A surface that mixes carboxylates with nonpolar side chains poses a double problem: a binder must cover the greasy patches while replacing the water it strips from the charges. This site on transcription termination factor Rho, from Thermodesulfobacteriota, presented that problem to a nanobody. All structures and binding outcomes here were predicted by computer, and none was measured.

Target sequence: MAEEEKEIEEEKKGPSLPSKPLEKLTIKELREIALKIPNVQGVHGMNKAELVALLKDYFGIKEEKKRDVASIRELKKKIRELKAKREEARSKGDKKIVNILRRRISRLKKKTRRLVA

Starting nanobody, numbered sequentially along its chain: EVQLVESGGGLVQAGGSLRLSCAASGSISNSFTMRWYRQAPGKQRELVASIFGSGGILYVDSVKGRFTISRDNAENTLYLQMNSLKPEDTAVYYCWDQDLANLDLHYWGQGTQVTVSS

Modelled complex:
């Protein structure tokens, strides 16, 4: 009982996260943590992505910097997906689709470089 | 393009109330998460409250029980009802809106001044 209150005091001294990333927790685990927050409403109606965002807001995680990293990961994932679709179209001889995907991949690579610089 | 316009700020005595509004101008906005932030002179902009796409809500500890965030689905308007105002609440208040179709895209309002006198 008293040790849970000490953990709350550590939160005031700076952000601390569970040892496991919030994205790796189950929705049930995320909900259990969120329900302990006295100034939150509507937890049961939230999906996993919203629960992760809620807890990041509560713990004061720097969204702008982590969002930039997440945006880069999402862009790189999309580039890999489009490259796979381009190779499929190439094997089928669909040169029109290959050209469309090449242009989309190029634009995403340029956007990724701007975010890294 | 979505433009956010805050209103409802002003000067109020401690213990008083204000209601802030944030409306999108132009085309109909598809919003996912919406937030209120505030920035006091010489300080960094800080979160006040979040309202999520599902309707879930988070308040920071300093406004718990005094502020109420809400959203009008029909008007796509974000509100912040501020009660029991304290001089510490003095700041420029900003509306923040995350685009539903592209979660990397968000918009800031221009801000509305709230001043709480003792």
């Amino acid at each position: 009982m008293a040790e849970e209150e000490k953990e709350i005091e550590e939160e005031k001294k700076g952000p601390s996260l569970p040892s496991k990333p919030l994205e790796k927790l189950t929705i049930k685990e995320l909900r259990e943590i969120a329900l302990k927050i006295p100034n939150v409403q509507g937890v049961h109606g939230m999906n996993k992505a919203e629960l992760v965002a809620l807890l990041k807001d509560y713990f004061g995680i720097k969204e702008e910097k982590k969002r930039d990293v997440a945006s880069i990961r999402e862009l790189k994932k999309k580039i890999r997906e489009l490259k796979a679709k381009r190779e499929e179209a190439r094997s089928k001889g669909d040169k029109k689709i290959v050209n469309i995907l090449r242009r989309r991949i190029s634009r995403l690579k340029k956007k990724t470089r701007r975010l890294v610089a | 393009e979505v433009q956010l316009v805050e209103s409802g700020g002003g000067l109020v005595q401690a213990g008083g109330s204000l209601r802030l509004s944030c409306a999108a101008s132009g085309s109909i906005s598809n919003s996912f998460t919406m937030r209120w932030y505030r920035q006091a002179p010489g300080k960094q902009r800080e979160l006040v409250a979040s309202i999520f796409g599902s309707g879930g809500i988070l308040y920071v500890d300093s406004v718990k029980g005094r502020f109420t965030i809400s959203r009008d689905n029909a008007e796509n308007t974000l509100y912040l009802q501020m009660n029991s105002l304290k001089p510490e609440d003095t700041a420029v208040y900003y509306c923040w809106d995350q685009d539903l179709a592209n979660l990397d895209l968000h918009y800031w309002g221009q801000g509305t001044q709230v001043t709480v006198s003792s």

In the starting model, the binder's CDR2 lay against target helix residues E50 to Y58 and made backbone hydrogen bonds with target loop residues N39 and Q41. Each design was compared with the reference, the best binder up to that point.

The L58R design looked like a better predicted binder than the start. In CDR2, leucine had rested against target L54, D57 and Y58. Arginine kept those neighbours, reached V40 and formed a salt bridge with D57, plausibly a good use of its long stem and charged tip. The pose also shifted: binder F32 gained packing while L47 and S50 lost target D57, so the bridge may not have been the whole explanation. This became the reference.

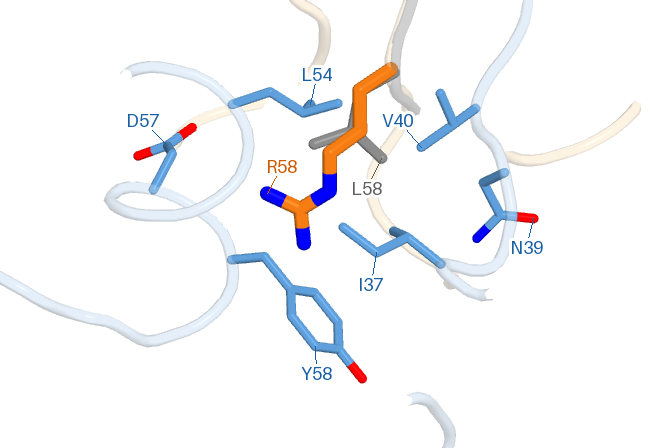
L58R near target V40, L54, D57 and Y58, with the old side chain gray, the new one orange and target residues blue. In every panel, a dashed line is a polar contact in that particular model; some don't hold up in repeat predictions, and the text doesn't count them.

Set against the reference, F52V+G55P showed far inferior predicted binding. In CDR2, F52 had covered target M46, E50 and L54, while G55 had no stable contact. No reliable pose emerged. Lost aromatic surface or a proline-constrained loop could have been responsible.

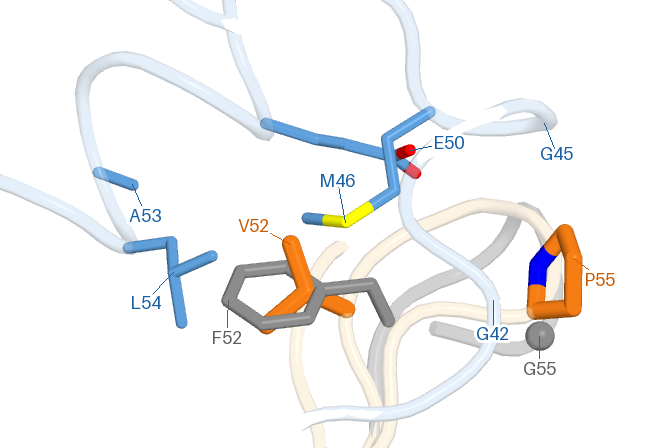
F52V+G55P overlaid on the earlier pose, near target M46, E50 and L54.

With F52M, binding was expected to weaken greatly, and the binder could not be placed with confidence. Methionine is nonpolar but flexible, and apparently could not replace the ring against target M46, E50 and L54 in this background.

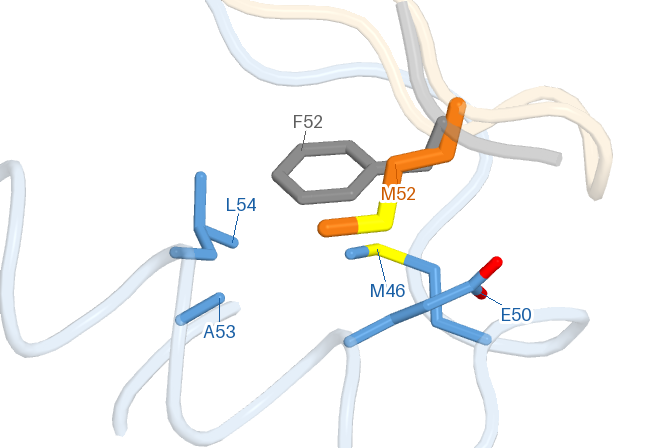
F52M overlaid on the earlier pose, near target M46, E50, A53 and L54.

Under L103R, predicted affinity moved upward. This CDR3 leucine had made no lasting contact, whereas arginine grazed target A49 and A53. Such light contact hardly explained the gain, although a positive charge may have suited the acidic residues of that helix. The edit joined L58R in the reference.

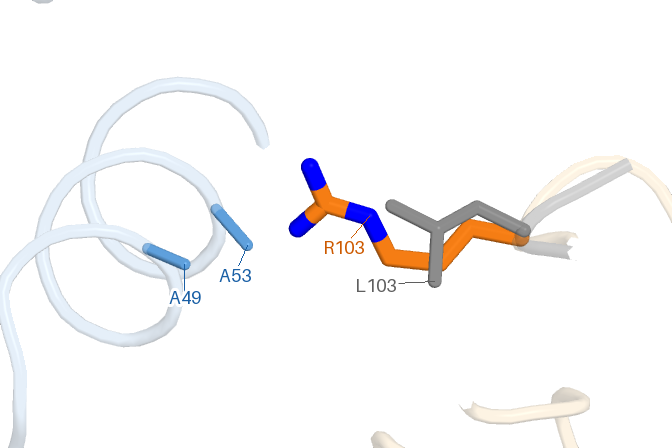
L103R beside target A49 and A53.

The S54L+D104Q design looked like a far worse binder in the prediction and had no dependable pose. S54 in CDR2 had hydrogen-bonded to target E50 through both backbone and side chain, and D104 in CDR3 had formed a salt bridge with target K65. The edits removed a hydroxyl and a charge together, so their costs could not be separated.

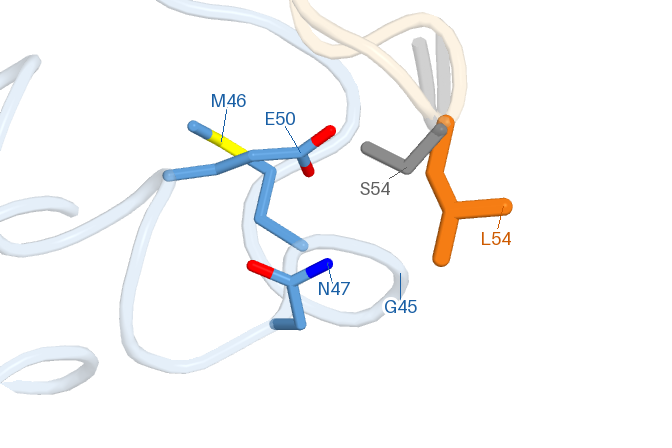
S54L overlaid on the earlier pose, near target M46, N47 and E50.

When F52V alone was compared with the reference, its computed binding was far inferior, with no trustworthy pose. Valine presumably replaced too little of the ring's packing on target M46, E50 and L54 in this version of the binder.

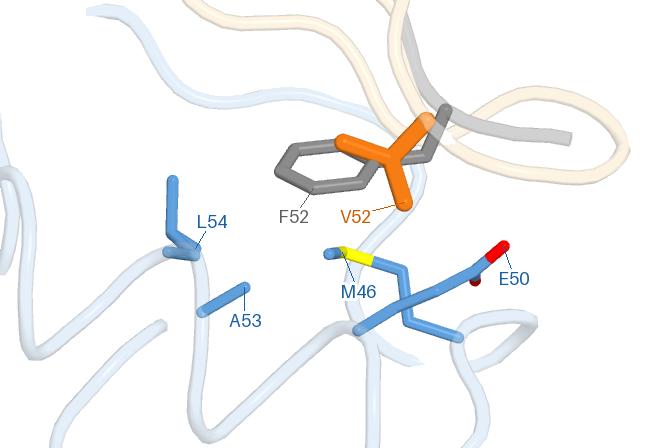
F52V overlaid on the earlier pose, near target M46, E50 and L54.

With R35N+R103E, the hold on the target was predicted to weaken sharply, and no convincing pose remained. The first edit removed the CDR1 salt bridge to target D57, and the second reversed the charge beside target A49 and A53. Both made the binder more negative opposite a helix bearing carboxylates, and either might have done the damage.

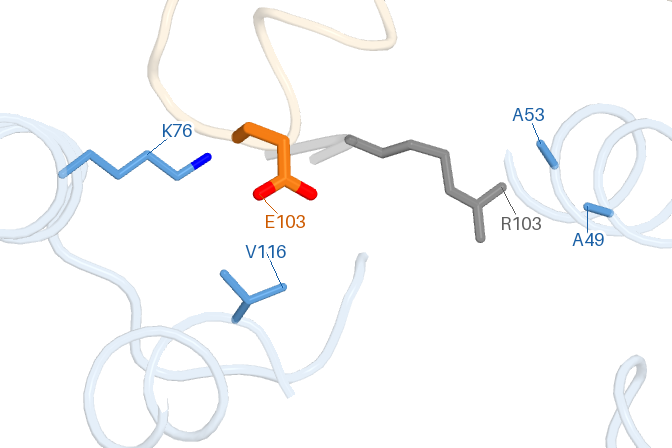
R103E overlaid on the earlier pose, near target A49 and A53.

Under T33L+R58L, modelled affinity rose. In CDR1, L33 brushed target D57, where threonine had made no steady contact. Binder R58 by now touched only target V40 and L54, having lost its salt bridge, and the restored leucine packed against N39, L54, D57 and Y58. Binder L47 and S50 also regained target D57, and F52 regained target A53. This broader fit may explain the gain, though neither edit was isolated. The new reference differed from the start by T33L+L103R.

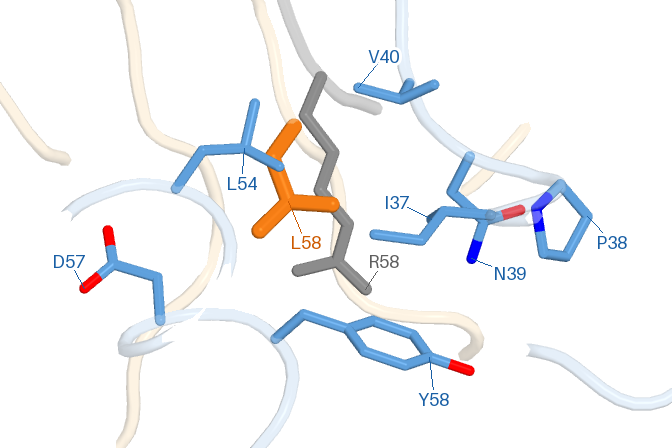
R58L among target N39, L54, D57 and Y58.

The H106E design looked like neither a better nor a worse predicted binder and was not kept. Neither side chain at this CDR3 position engaged the target steadily, so the added charge probably had little to act on.

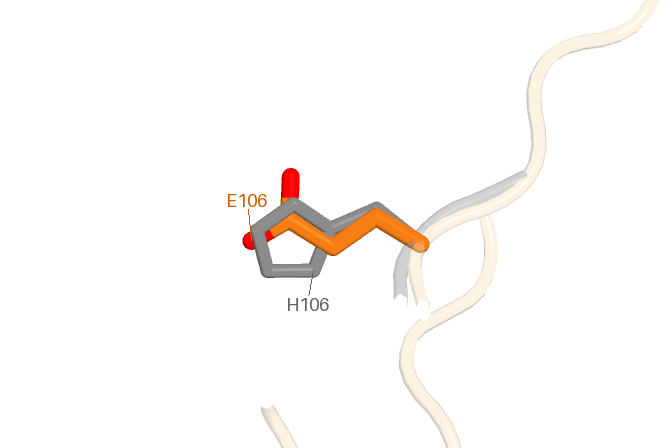
H106E, with no target residue close enough to draw.

Against the reference, F52R gave far inferior computed binding and no credible pose. Phenylalanine had lain across target M46, E50, A53 and L54. Despite the nearby glutamate, burying a charge in this mostly nonpolar patch was probably costly.

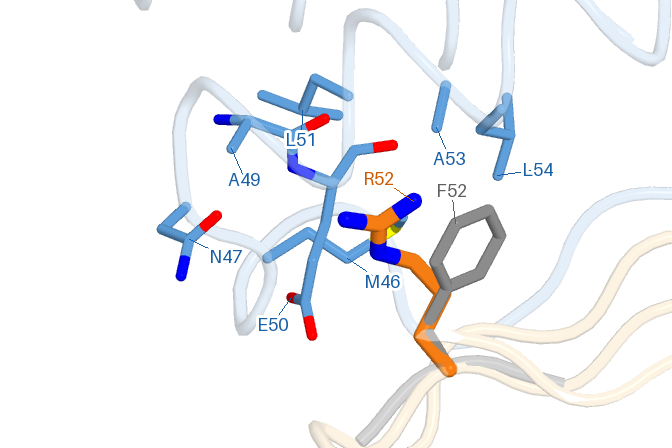
F52R overlaid on the earlier pose, near target M46, E50, A53 and L54.

When F52V was applied to this reference, binding was predicted to strengthen. Valine retained target M46, E50 and L54 but gave up A53, and binder L58 lost target L54, so the contacts alone did not explain the gain. The same edit had fared very badly alongside binder T33 and R58. With leucine at both positions, the smaller side chain may have let the surfaces settle better: an edit's value depended on its background. V52 was carried forward.

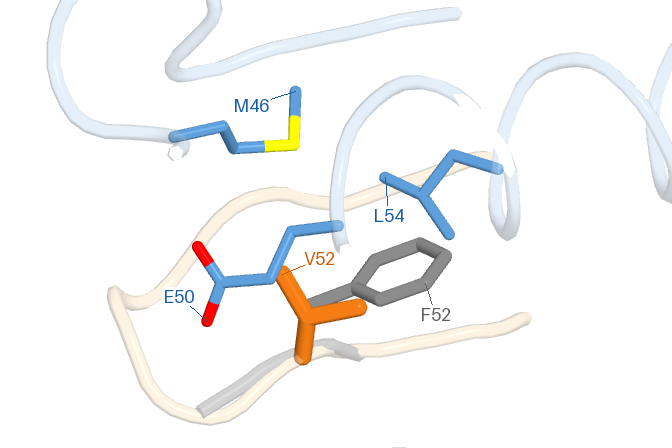
F52V against target M46, E50 and L54.

Under F32L+R35S, predicted affinity moved downward. In CDR1, L32 kept the ring's partners, target A49, E50 and A53, while S35 offered target D57 a hydrogen bond in place of a salt bridge. The pose shifted, with binder L33 and Y37 gaining contacts as V52 and L58 lost some. The missing charge pair was a plausible cause, but F32L could have contributed.

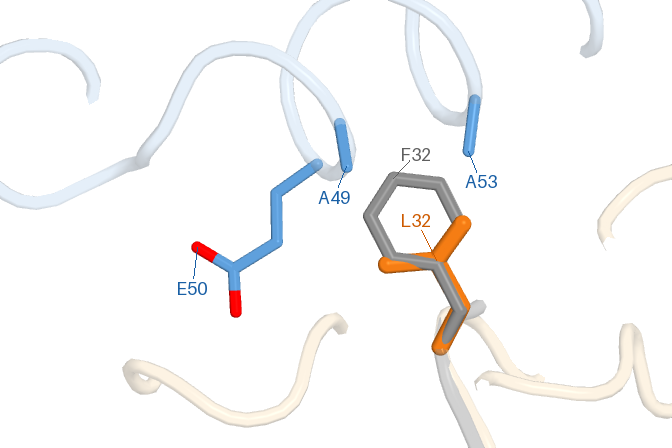
F32L beside target A49, E50 and A53.

The A101W design appeared about as good a binder as the reference in the model. Neither alanine nor the much larger tryptophan found a stable partner from this CDR3 position, and the reference stood.

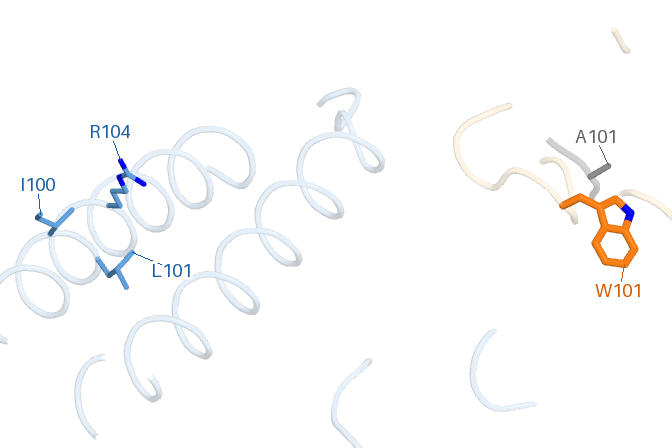
A101W with target I100, L101 and R104.

Compared with the reference, G56W was far inferior in predicted binding and could not be positioned reliably. This CDR2 glycine had lightly touched target Q41, G42, M46 and L54. There was probably no room for an indole ring, or the loop needed glycine's backbone freedom.

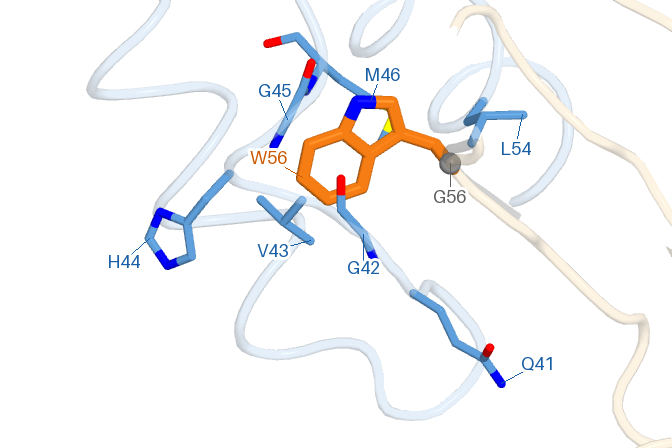
G56W overlaid on the earlier pose, near target Q41, G42, M46 and L54.

With V52Y, binding was expected to weaken greatly. Tyrosine kept valine's partners, added target A53 and hydrogen-bonded to the backbone of target L54, while binder L58 lost target N39. These contacts did not account for so large a drop. Since phenylalanine had been tolerated in this background, the cost of accommodating the hydroxyl was one possibility.

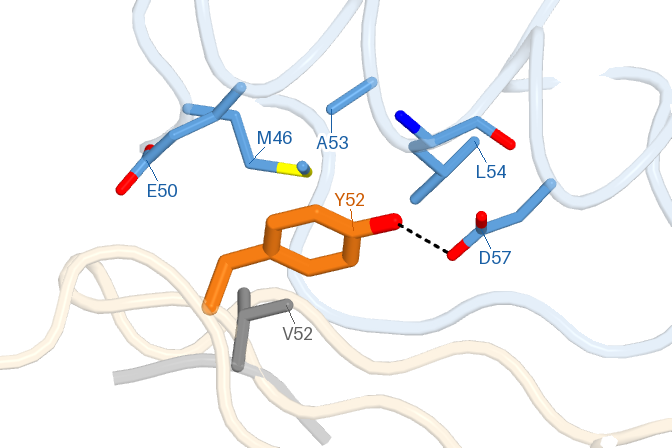
V52Y among target M46, E50, A53 and L54.

Under L100I, computed affinity hardly moved. Neither isomer made a persistent contact from CDR3, so shifting the branch point presumably mattered little, and leucine stayed.

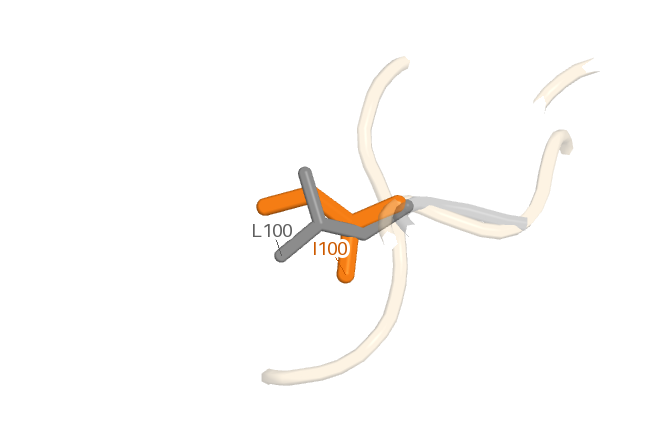
L100I, with no target residue within drawing range.

The N102Q design looked no stronger or weaker as a predicted binder. The pose shifted, but the longer CDR3 amide, like the shorter one, had no steady partner. The edit was not retained.

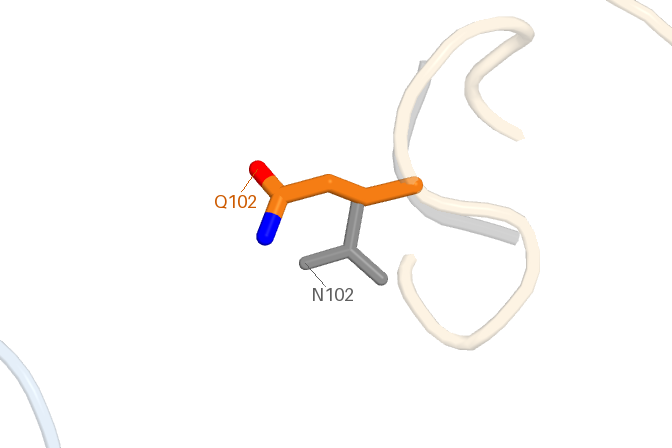
N102Q, with no target residue near enough to show.

Set against the reference, A101Q was essentially indistinguishable in predicted binding and was also left behind. Polar glutamine, like alanine and tryptophan at this CDR3 position, formed no lasting contact.

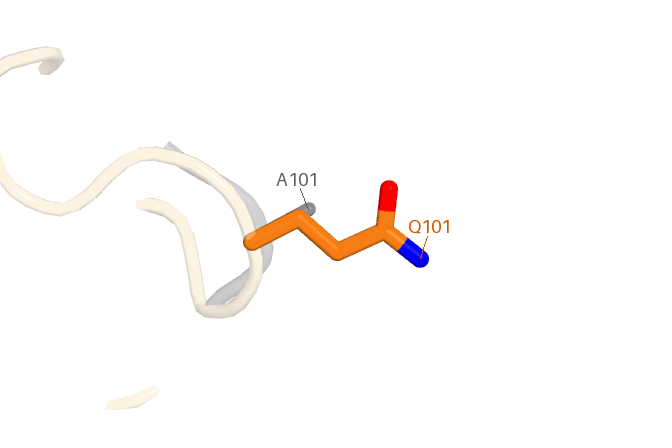
A101Q, with no nearby target residue to draw.

The best design overall carried T33L+F52V+L103R and was predicted to bind far better than the start, with a confidently modelled interface.

Final sequence: EVQLVESGGGLVQAGGSLRLSCAASGSISNSFLMRWYRQAPGKQRELVASIVGSGGILYVDSVKGRFTISRDNAENTLYLQMNSLKPEDTAVYYCWDQDLANRDLHYWGQGTQVTVSS

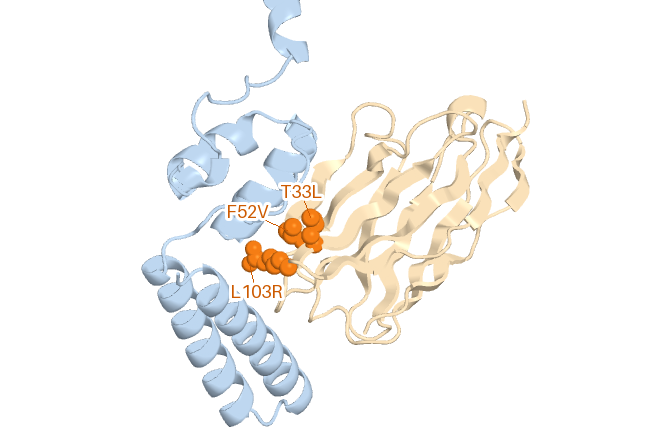
The final complex, with the target pale blue, the binder pale orange and side chains that differ from the start as orange spheres.

The predictions favored polar partners for the target's carboxylates: binder R35 and S50 at target D57, and the binder G53 backbone and S54 at target E50. Binder I57 and Y59 held the target loop at Q41 and N39 through their backbones, supported by binder D61 and K64. Nonpolar packing came from binder F32, V52 and L58, with valine favored only once L33 and L58 were both present. In CDR3, arginine was preferred to leucine at 103, while the edits at 100, 101, 102 and 106 made little difference. The predictions argued against arginine or tyrosine at binder position 52, methionine there in the one background tried, and bulk at 56. Less certainly, because those edits came in pairs, they also argued against removing the binder side chains that satisfied target E50 and D57.